# Designing a minibinder against an NYN domain

A tyrosine on a loop is the landmark of this site on an NYN domain-containing protein from Mycoplasmatota. Beside it, helices present a hydrophobic patch bordered by charged side chains.

Target sequence: MEKRKKIAVLIDYDNFNREKYFPVLFEELNEIGDILIKYAFYSNLNDSTIKDKFIKHGIEPMSQIAYTKGKNAVDIRMAIEAMSLLEKDYIDCICLATSDSDFTPLVYELQKHNRYVIGAGDKANETYKNSFNSFISVDKITSRPSLKETDETKDVFVNLVKTINRIIESNHDEKGFSDFSYVILTLKNQMKDFNPKNYGAKNKQVLPFFQNELKQYYQLNKQGTIYSIKIK

Starting binder, 84 residues: MKGLSGKEQMEVVAKNADVLIFPLRVIEATGNPLALKDYKSDNPDVKQFIKEYKAFVKKNKKKMKTKDEAFDGLSEFLNEFMLR

Structure prediction before any mutation:
Amino acid sequence: MEKRKKIAVLIDYDNFNREKYFPVLFEELNEIGDILIKYAFYSNLNDSTIKDKFIKHGIEPMSQIAYTKGKNAVDIRMAIEAMSLLEKDYIDCICLATSDSDFTPLVYELQKHNRYVIGAGDKANETYKNSFNSFISVDKITSRPSLKETDETKDVFVNLVKTINRIIESNHDEKGFSDFSYVILTLKNQMKDFNPKNYGAKNKQVLPFFQNELKQYYQLNKQGTIYSIKIK
Amino acid sequence: MKGLSGKEQMEVVAKNADVLIFPLRVIEATGNPLALKDYKSDNPDVKQFIKEYKAFVKKNKKKMKTKDEAFDGLSEFLNEFMLR
């Protein structure tokens, strides 16, 4: 019996930079499991619109750090972050979104640590694709009607609710309640820039945000000091 | 990493990730490469990293006085450390 995988997605934005591929990738991954972490790694620090694109899609931006200079500084950062995920027991699947075959040694190292490794790319070579446990060829999937970017960007609130719903649906009791702290931790891991003020709240307080602005979507129960959350 | 292909560099980084995670996390928390020498770890490889970094900082302290110089020094140290 196959369980739904708990997925971290790492995007090499310099080599996976067509924004229309993000919804396609996430749609494919959601058929396999639950996406708990979305990171994107990019080199162009002078283009502030890159972060806006990532926030729009619930992706945490990761730039190179000053001490990793050179041609491959972003790739080095991505490899370090991928390997650091091995310390998170709740992650059993890692997706590397890049067509750069230089990542092959990272794939093998992750597999040695018993992680299911998914590749995703545009026009990746066959040897590289075969190193993964499975591969998503986003270029072959884009024959589907593309999602309308303007409609999805205008509905950022809808994307937040979709994300929370998937978290709750992946881990709830028989009555449909999930541990609220778990849901919030997981949400913040998927959306590191998550801020209720971006969704109409007056401040950054998370519990009031769920009690007021998200009231129509979720039921909160309190028992002692512990909150649980259910989709209405 | 001088003289290594991109794939060879990736292999070195992946195999040394547990040691490389340490400076990444300290820099994210402090913004200060020199803070690395003040940490302790139960991980033998990180202990060795800190020991060697302390010696490197002592040897190179005159060229690691500013923030930018300290970052350049750390980058130099990491390249040397990974290629041994």

All structures and binding outcomes here were computed, and none was measured.

At the start, the binder's helix 1 lay across the target's Ile76, Ile80, Met83 and Pro105, while helix 4 met the loop carrying Tyr67. Each round mutated the best design so far, called the template. Mutated residues always belong to the binder.

## 1. Leu74 to Phe

What Leu74 to Phe did, basically, was leave predicted binding about as it was. In helix 4, leucine had rested against the target's Tyr67, which the larger ring only grazed. The template stayed.

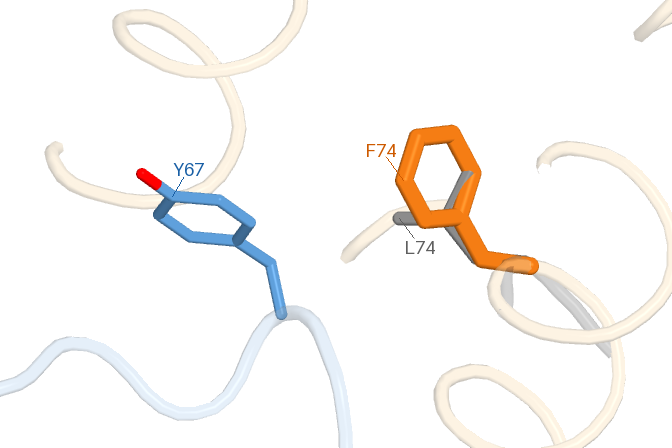
Leu74 to Phe near Tyr67, with the old binder overlaid on the new pose; close-ups show old side chains gray, new ones orange and target residues blue. The close-ups each come from a single predicted structure, whose polar contacts are dashed; the text follows the consensus of the predictions, so the two can differ.

## 2. Glu11 to Lys and Leu20 to Gln

Glu11 to Lys with Leu20 to Gln: predicted binding deteriorated versus the template. These helix 1 positions still touched the target's Pro105 and Ile80, respectively. A polar amide may suit Ile80 less than leucine does, but the charge reversal at 11 could also have been responsible.

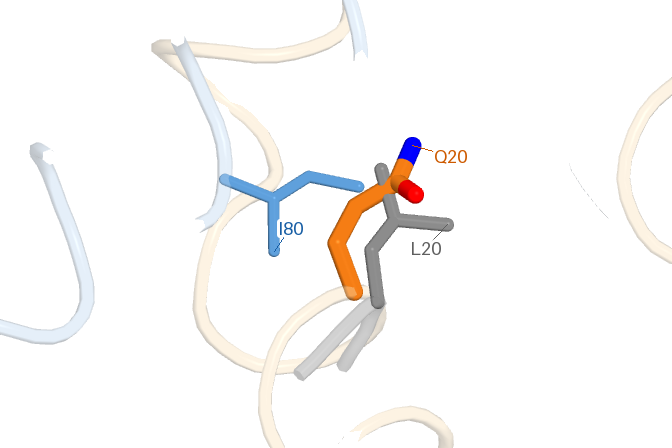
Leu20 to Gln beside the target's Ile80.

## 3. Ala14 to Leu and Phe71 to Tyr

Predicted binding strength for the variant with Ala14 to Leu and Phe71 to Tyr seemed higher than for the template. Alanine in helix 1 had touched the target's Leu106 and Glu109; leucine reached Met83, Pro105 and Leu106, plausibly filling hydrophobic space. In helix 4, the ring at 71 shifted from the target's Ala66 and Tyr67 to Ile65 and Ala66. Neither mutation could be credited alone, and both entered the template.

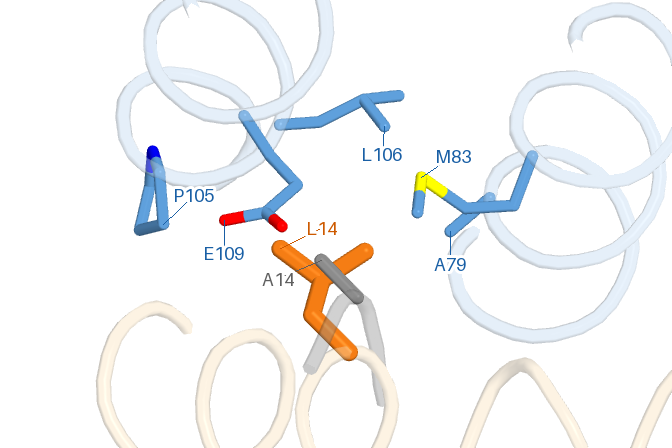
Ala14 to Leu among the target's Met83, Pro105, Leu106 and Glu109.

## 4. Leu20 to Asn

Leu20 to Asn left the binder's predicted hold far looser than the template's. Leucine had covered the target's Ile80 and made a backbone hydrogen bond to Tyr67. The variant could not be placed reliably, perhaps because a short, polar side chain covers Ile80 poorly.

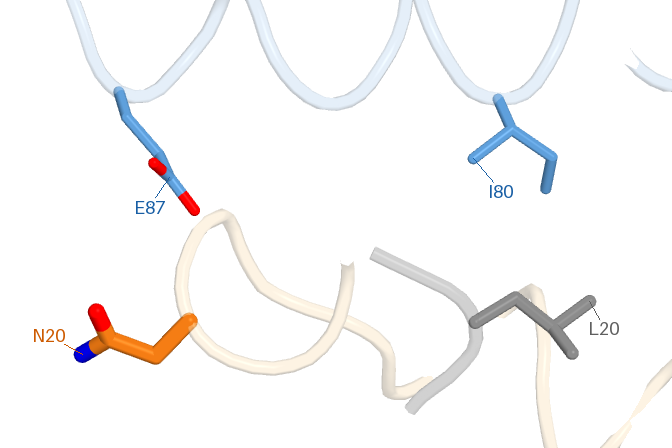
Leu20 to Asn overlaid on the template's pose, with the target's Ile80 and Glu87.

## 5. Pro23 to Asp

The expected effect of Pro23 to Asp on affinity was strongly detrimental. This helix 1 proline had leaned on the target's Tyr67, and no trustworthy complex emerged without it. A carboxylate is probably a poor substitute against an aromatic face, though the helix's shape may also have changed.

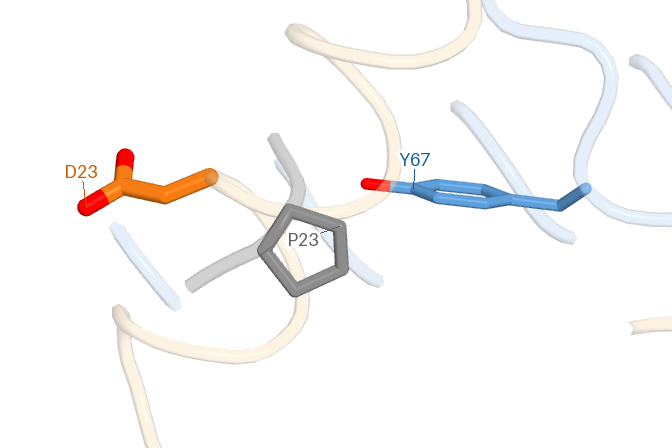
Pro23 to Asp overlaid on the template's pose, beside the target's Tyr67.

## 6. Leu24 to Val and Ser75 to Leu

Together, Leu24 to Val and Ser75 to Leu basically left modelled binding unchanged. Valine in helix 1 kept leucine's contacts with the target's Tyr67, Arg77 and Ile80 and added Ile65. In helix 4, position 75 gave up a hydrogen bond to the backbone of the target's Lys69 and merely brushed Tyr67. Gains and losses may have cancelled, and neither mutation was kept.

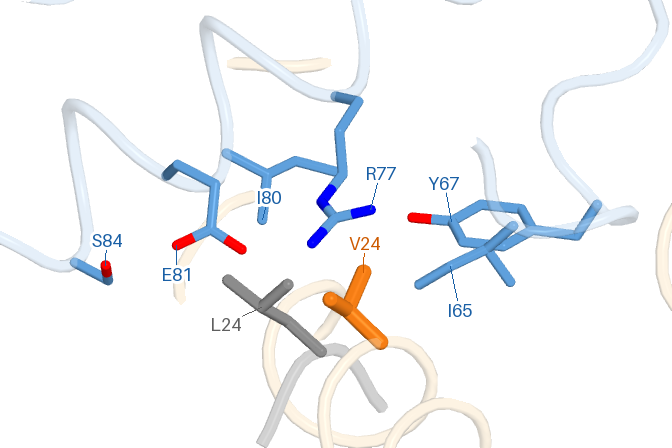
Leu24 to Val among the target's Ile65, Tyr67, Arg77 and Ile80.

## 7. Leu24 to Gln

With Leu24 to Gln, predicted binding held roughly steady. Glutamine lay against the target's Ile65, Arg77 and Ile80, with a backbone hydrogen bond to Tyr67. Mixed polar and nonpolar surroundings may explain this tolerance. The template retained leucine.

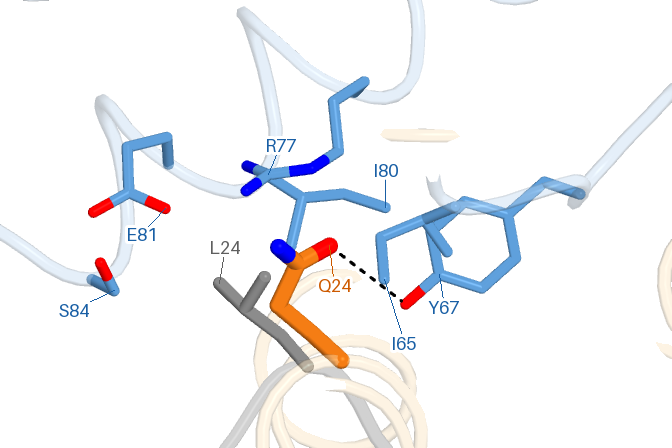
Leu24 to Gln among the target's Ile65, Tyr67, Arg77 and Ile80.

## 8. Val13 to Glu and Tyr71 to His

Binding for the variant with Val13 to Glu and Tyr71 to His was computed to be much weaker than the template's. Valine in helix 1 had sat on the target's Ile76 and Ile80, and tyrosine on Ile65 and Ala66. The variant had no dependable pose. Burying a charge against two isoleucines is a likely cost, although histidine may have contributed.

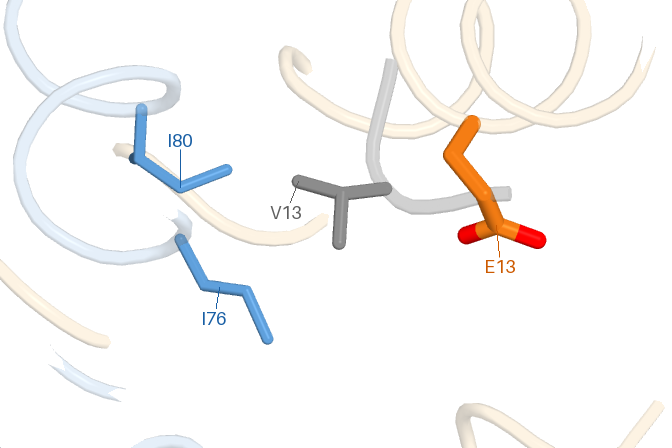
Val13 to Glu overlaid on the template's pose, with the target's Ile76 and Ile80.

## 9. Leu14 to His

Leu14 to His greatly loosened the predicted hold on the target. Leucine had nestled among the target's Met83, Pro105 and Leu106, whereas the variant's placement was uncertain. A rigid, polar ring presumably fitted this greasy patch badly.

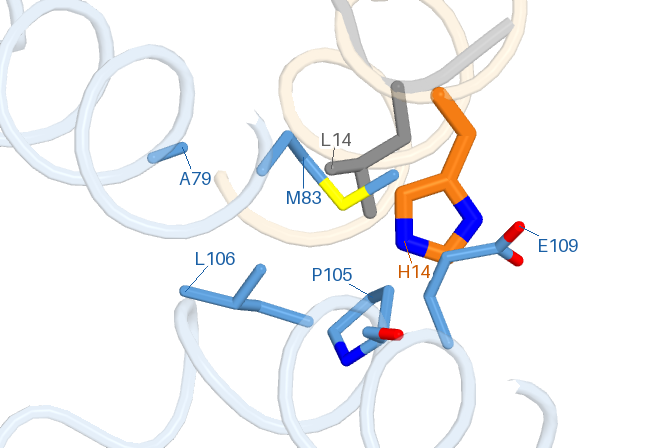
Leu14 to His overlaid on the template's pose, near the target's Met83, Pro105 and Leu106.

## 10. Met10 to Phe

For Met10 to Phe, the predicted effect on affinity was detrimental. The ring kept methionine's contacts with the target's Asp75, Ala79, Phe103 and Pro105 and added Asp102. However, other helix 1 residues lost touch with the target's Ser101, Tyr67 and Ile80, suggesting that the stiffer side chain displaced the helix.

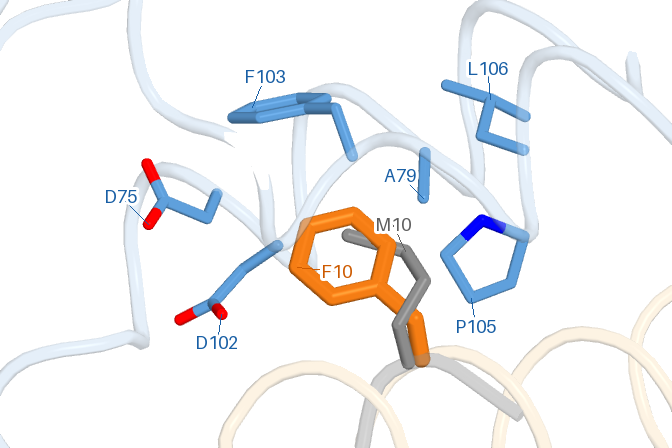
Met10 to Phe among the target's Asp75, Ala79, Asp102, Phe103 and Pro105.

## 11. Arg25 to Lys

What Arg25 to Lys did was boost predicted binding. Arginine in helix 1 had no stable partner in the template, while lysine formed a salt bridge with the target's Glu87. Both are positive, so geometry probably made the difference. The binder's Ile21 also gained contact with the target's Met83, and its Met82 with Tyr67, though Pro23 and Leu24 lost contacts. Lys25 joined the template.

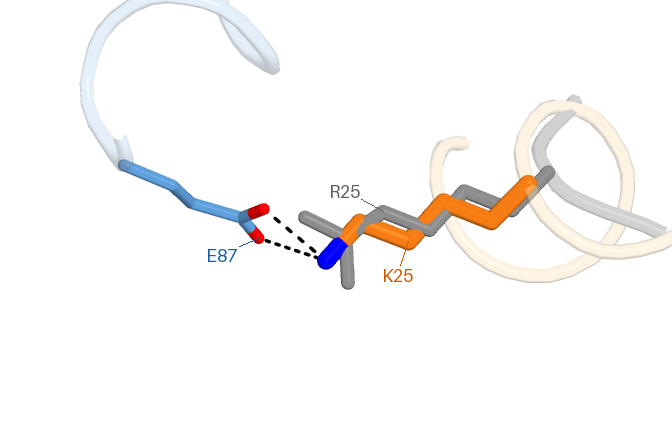
Arg25 to Lys beside the target's Glu87.

## 12. Leu14 to Phe and Ala17 to Leu

Leu14 to Phe with Ala17 to Leu: modelled binding deteriorated sharply. Both enlarged side chains kept their partners, sharing the target's Met83. Yet the binder's Met10 and Glu11 left Pro105, and Leu20 lost its backbone hydrogen bond to Tyr67. Extra bulk at either position may have wedged helix 1 away.

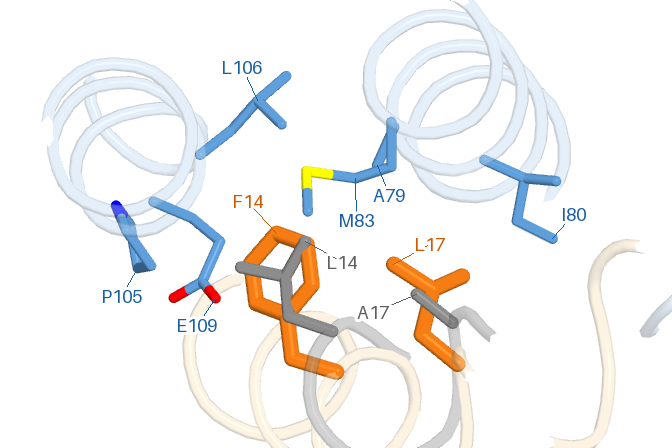
Leu14 to Phe and Ala17 to Leu near the target's Met83, Pro105 and Leu106.

## 13. Val13 to Glu and Leu24 to His

Predicted binding strength with Val13 to Glu and Leu24 to His seemed far below the template's. Valine had covered the target's Ile76 and Ile80, and Leu24 by then touched Glu81. No credible pose was found. Glu13 was shared with round 8, which made it the suspect, but it was never tested alone.

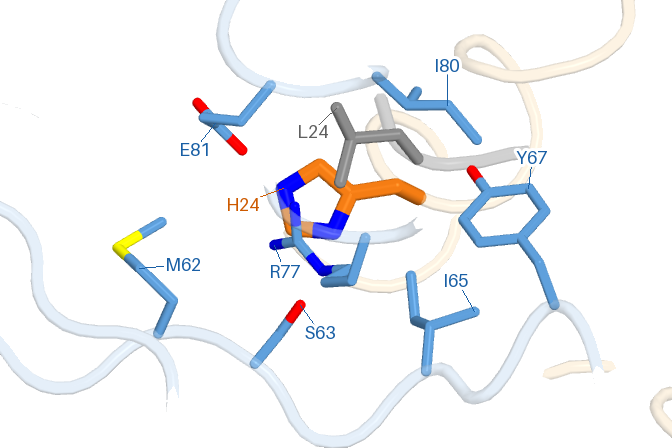
Leu24 to His overlaid on the template's pose, near the target's Tyr67, Arg77, Ile80 and Glu81.

## 14. Leu83 to Glu

Leu83 to Glu left the predicted hold tighter than the template's. Neither side chain, in helix 4, made a lasting target contact, so direct contacts did not explain the gain. Elsewhere, the binder's Leu24 regained the target's Arg77 and Ile80, and Lys25 settled against Glu87, hinting at an indirect effect. Glu83 was carried forward.

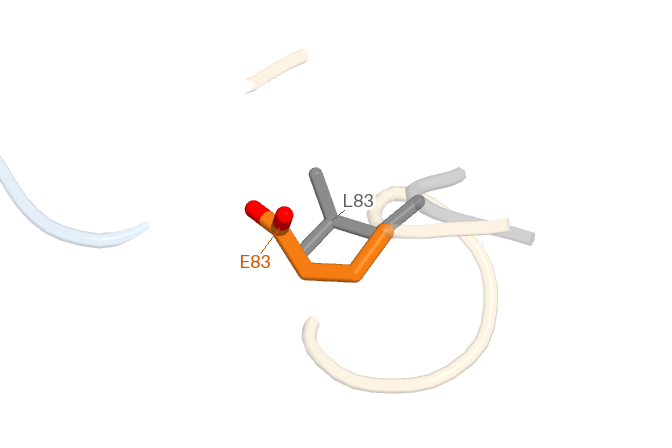
Leu83 to Glu, with the old binder overlaid on the new pose and no target residue near enough to draw.

## 15. Val13 to Ile

The computed effect of Val13 to Ile on affinity was severely detrimental. Isoleucine still met the target's Ile76 and Ile80, but the binder's Glu28 swapped a salt bridge with Lys88 for one with Arg77, close to the like-charged Glu81. The binder's Tyr71 also left Gln64. One extra carbon in a snug space may have shifted the binder.

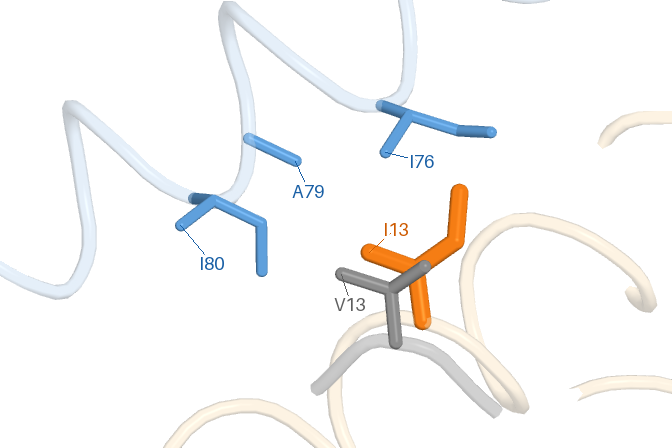
Val13 to Ile beside the target's Ile76, Ala79 and Ile80.

## 16. Met82 to Ser

What Met82 to Ser did was greatly reduce predicted binding. Methionine in helix 4 had lain against the target's Tyr67 and Thr68; serine, probably too short, kept neither contact. The binder's Leu20 also lost its side-chain fit against Tyr67, and Glu28 its salt bridge with Lys88.

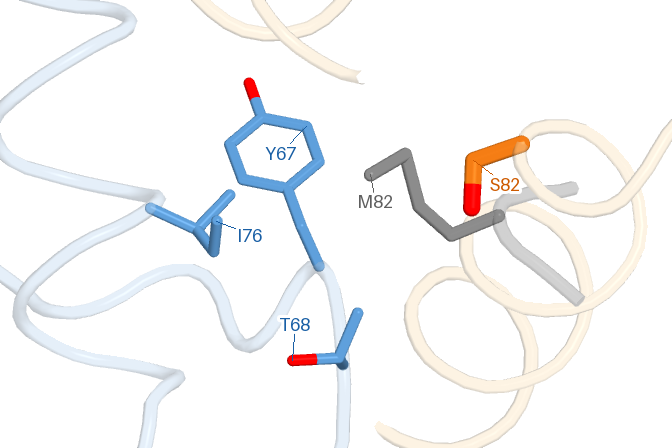
Met82 to Ser near the target's Tyr67, Thr68 and Ile76.

## 17. Leu20 to Phe

Under Leu20 to Phe, predicted binding deteriorated. Phenylalanine preserved leucine's contacts with the target's Tyr67 and Ile80, but the binder's Glu28 parted from Lys88, and Tyr71 from Gln64. Alongside the earlier polar substitutions, this suggested that size mattered here as well as hydrophobicity.

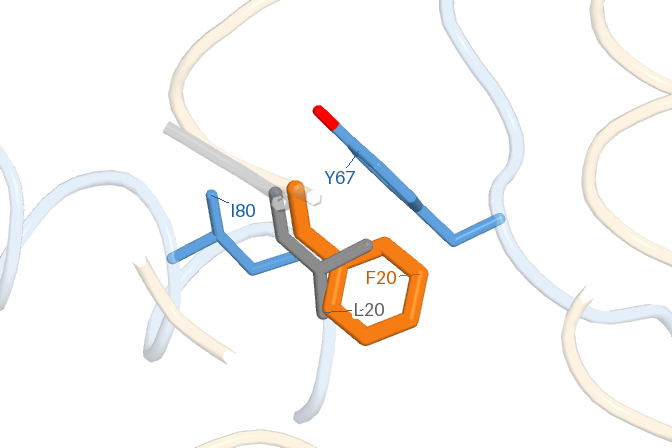
Leu20 to Phe beside the target's Tyr67 and Ile80.

## What the target wants

The best design came from round 14 and carried Leu14, Lys25, Tyr71 and Glu83. Its predicted binding was far better than the starting binder's, with a confidently modelled interface.

Final binder: MKGLSGKEQMEVVLKNADVLIFPLKVIEATGNPLALKDYKSDNPDVKQFIKEYKAFVKKNKKKMKTKDEAYDGLSEFLNEFMER

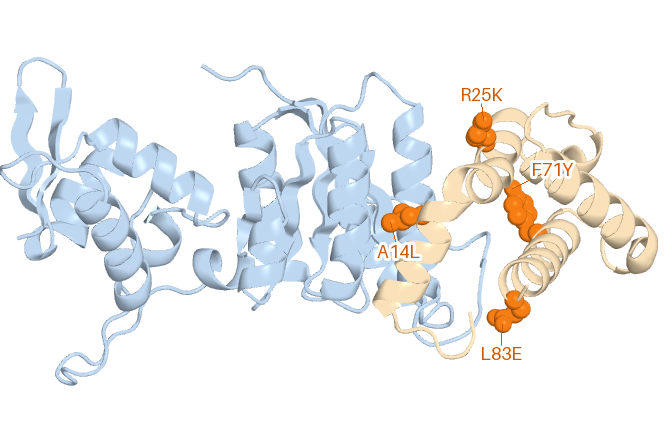
The final complex, with the target pale blue, the binder pale orange and side chains that differ from the start as orange spheres.

The predictions favor closely fitted nonpolar side chains along helix 1: flexible Met10 by the target's Phe103 and Pro105, small Val13 on Ile76 and Ile80, Leu14 against Met83 and Leu106, and Leu20 between Ile80 and Tyr67. In helix 4, they favor a long side chain such as Met82 against Tyr67. At the charged border, they prefer Lys25 facing the target's Glu87, and the best model also paired the binder's Glu28 with Lys88. Glu83 was favored without touching the target, while positions 24 and 74 tolerated some change.

The predictions argue against polar replacements at 14, 20 and 82, aspartate at 23 and probably a charge at 13. They also disfavor extra bulk at 10, 13 and 20, or at 14 and 17 together, even when the larger residue keeps all its neighbours.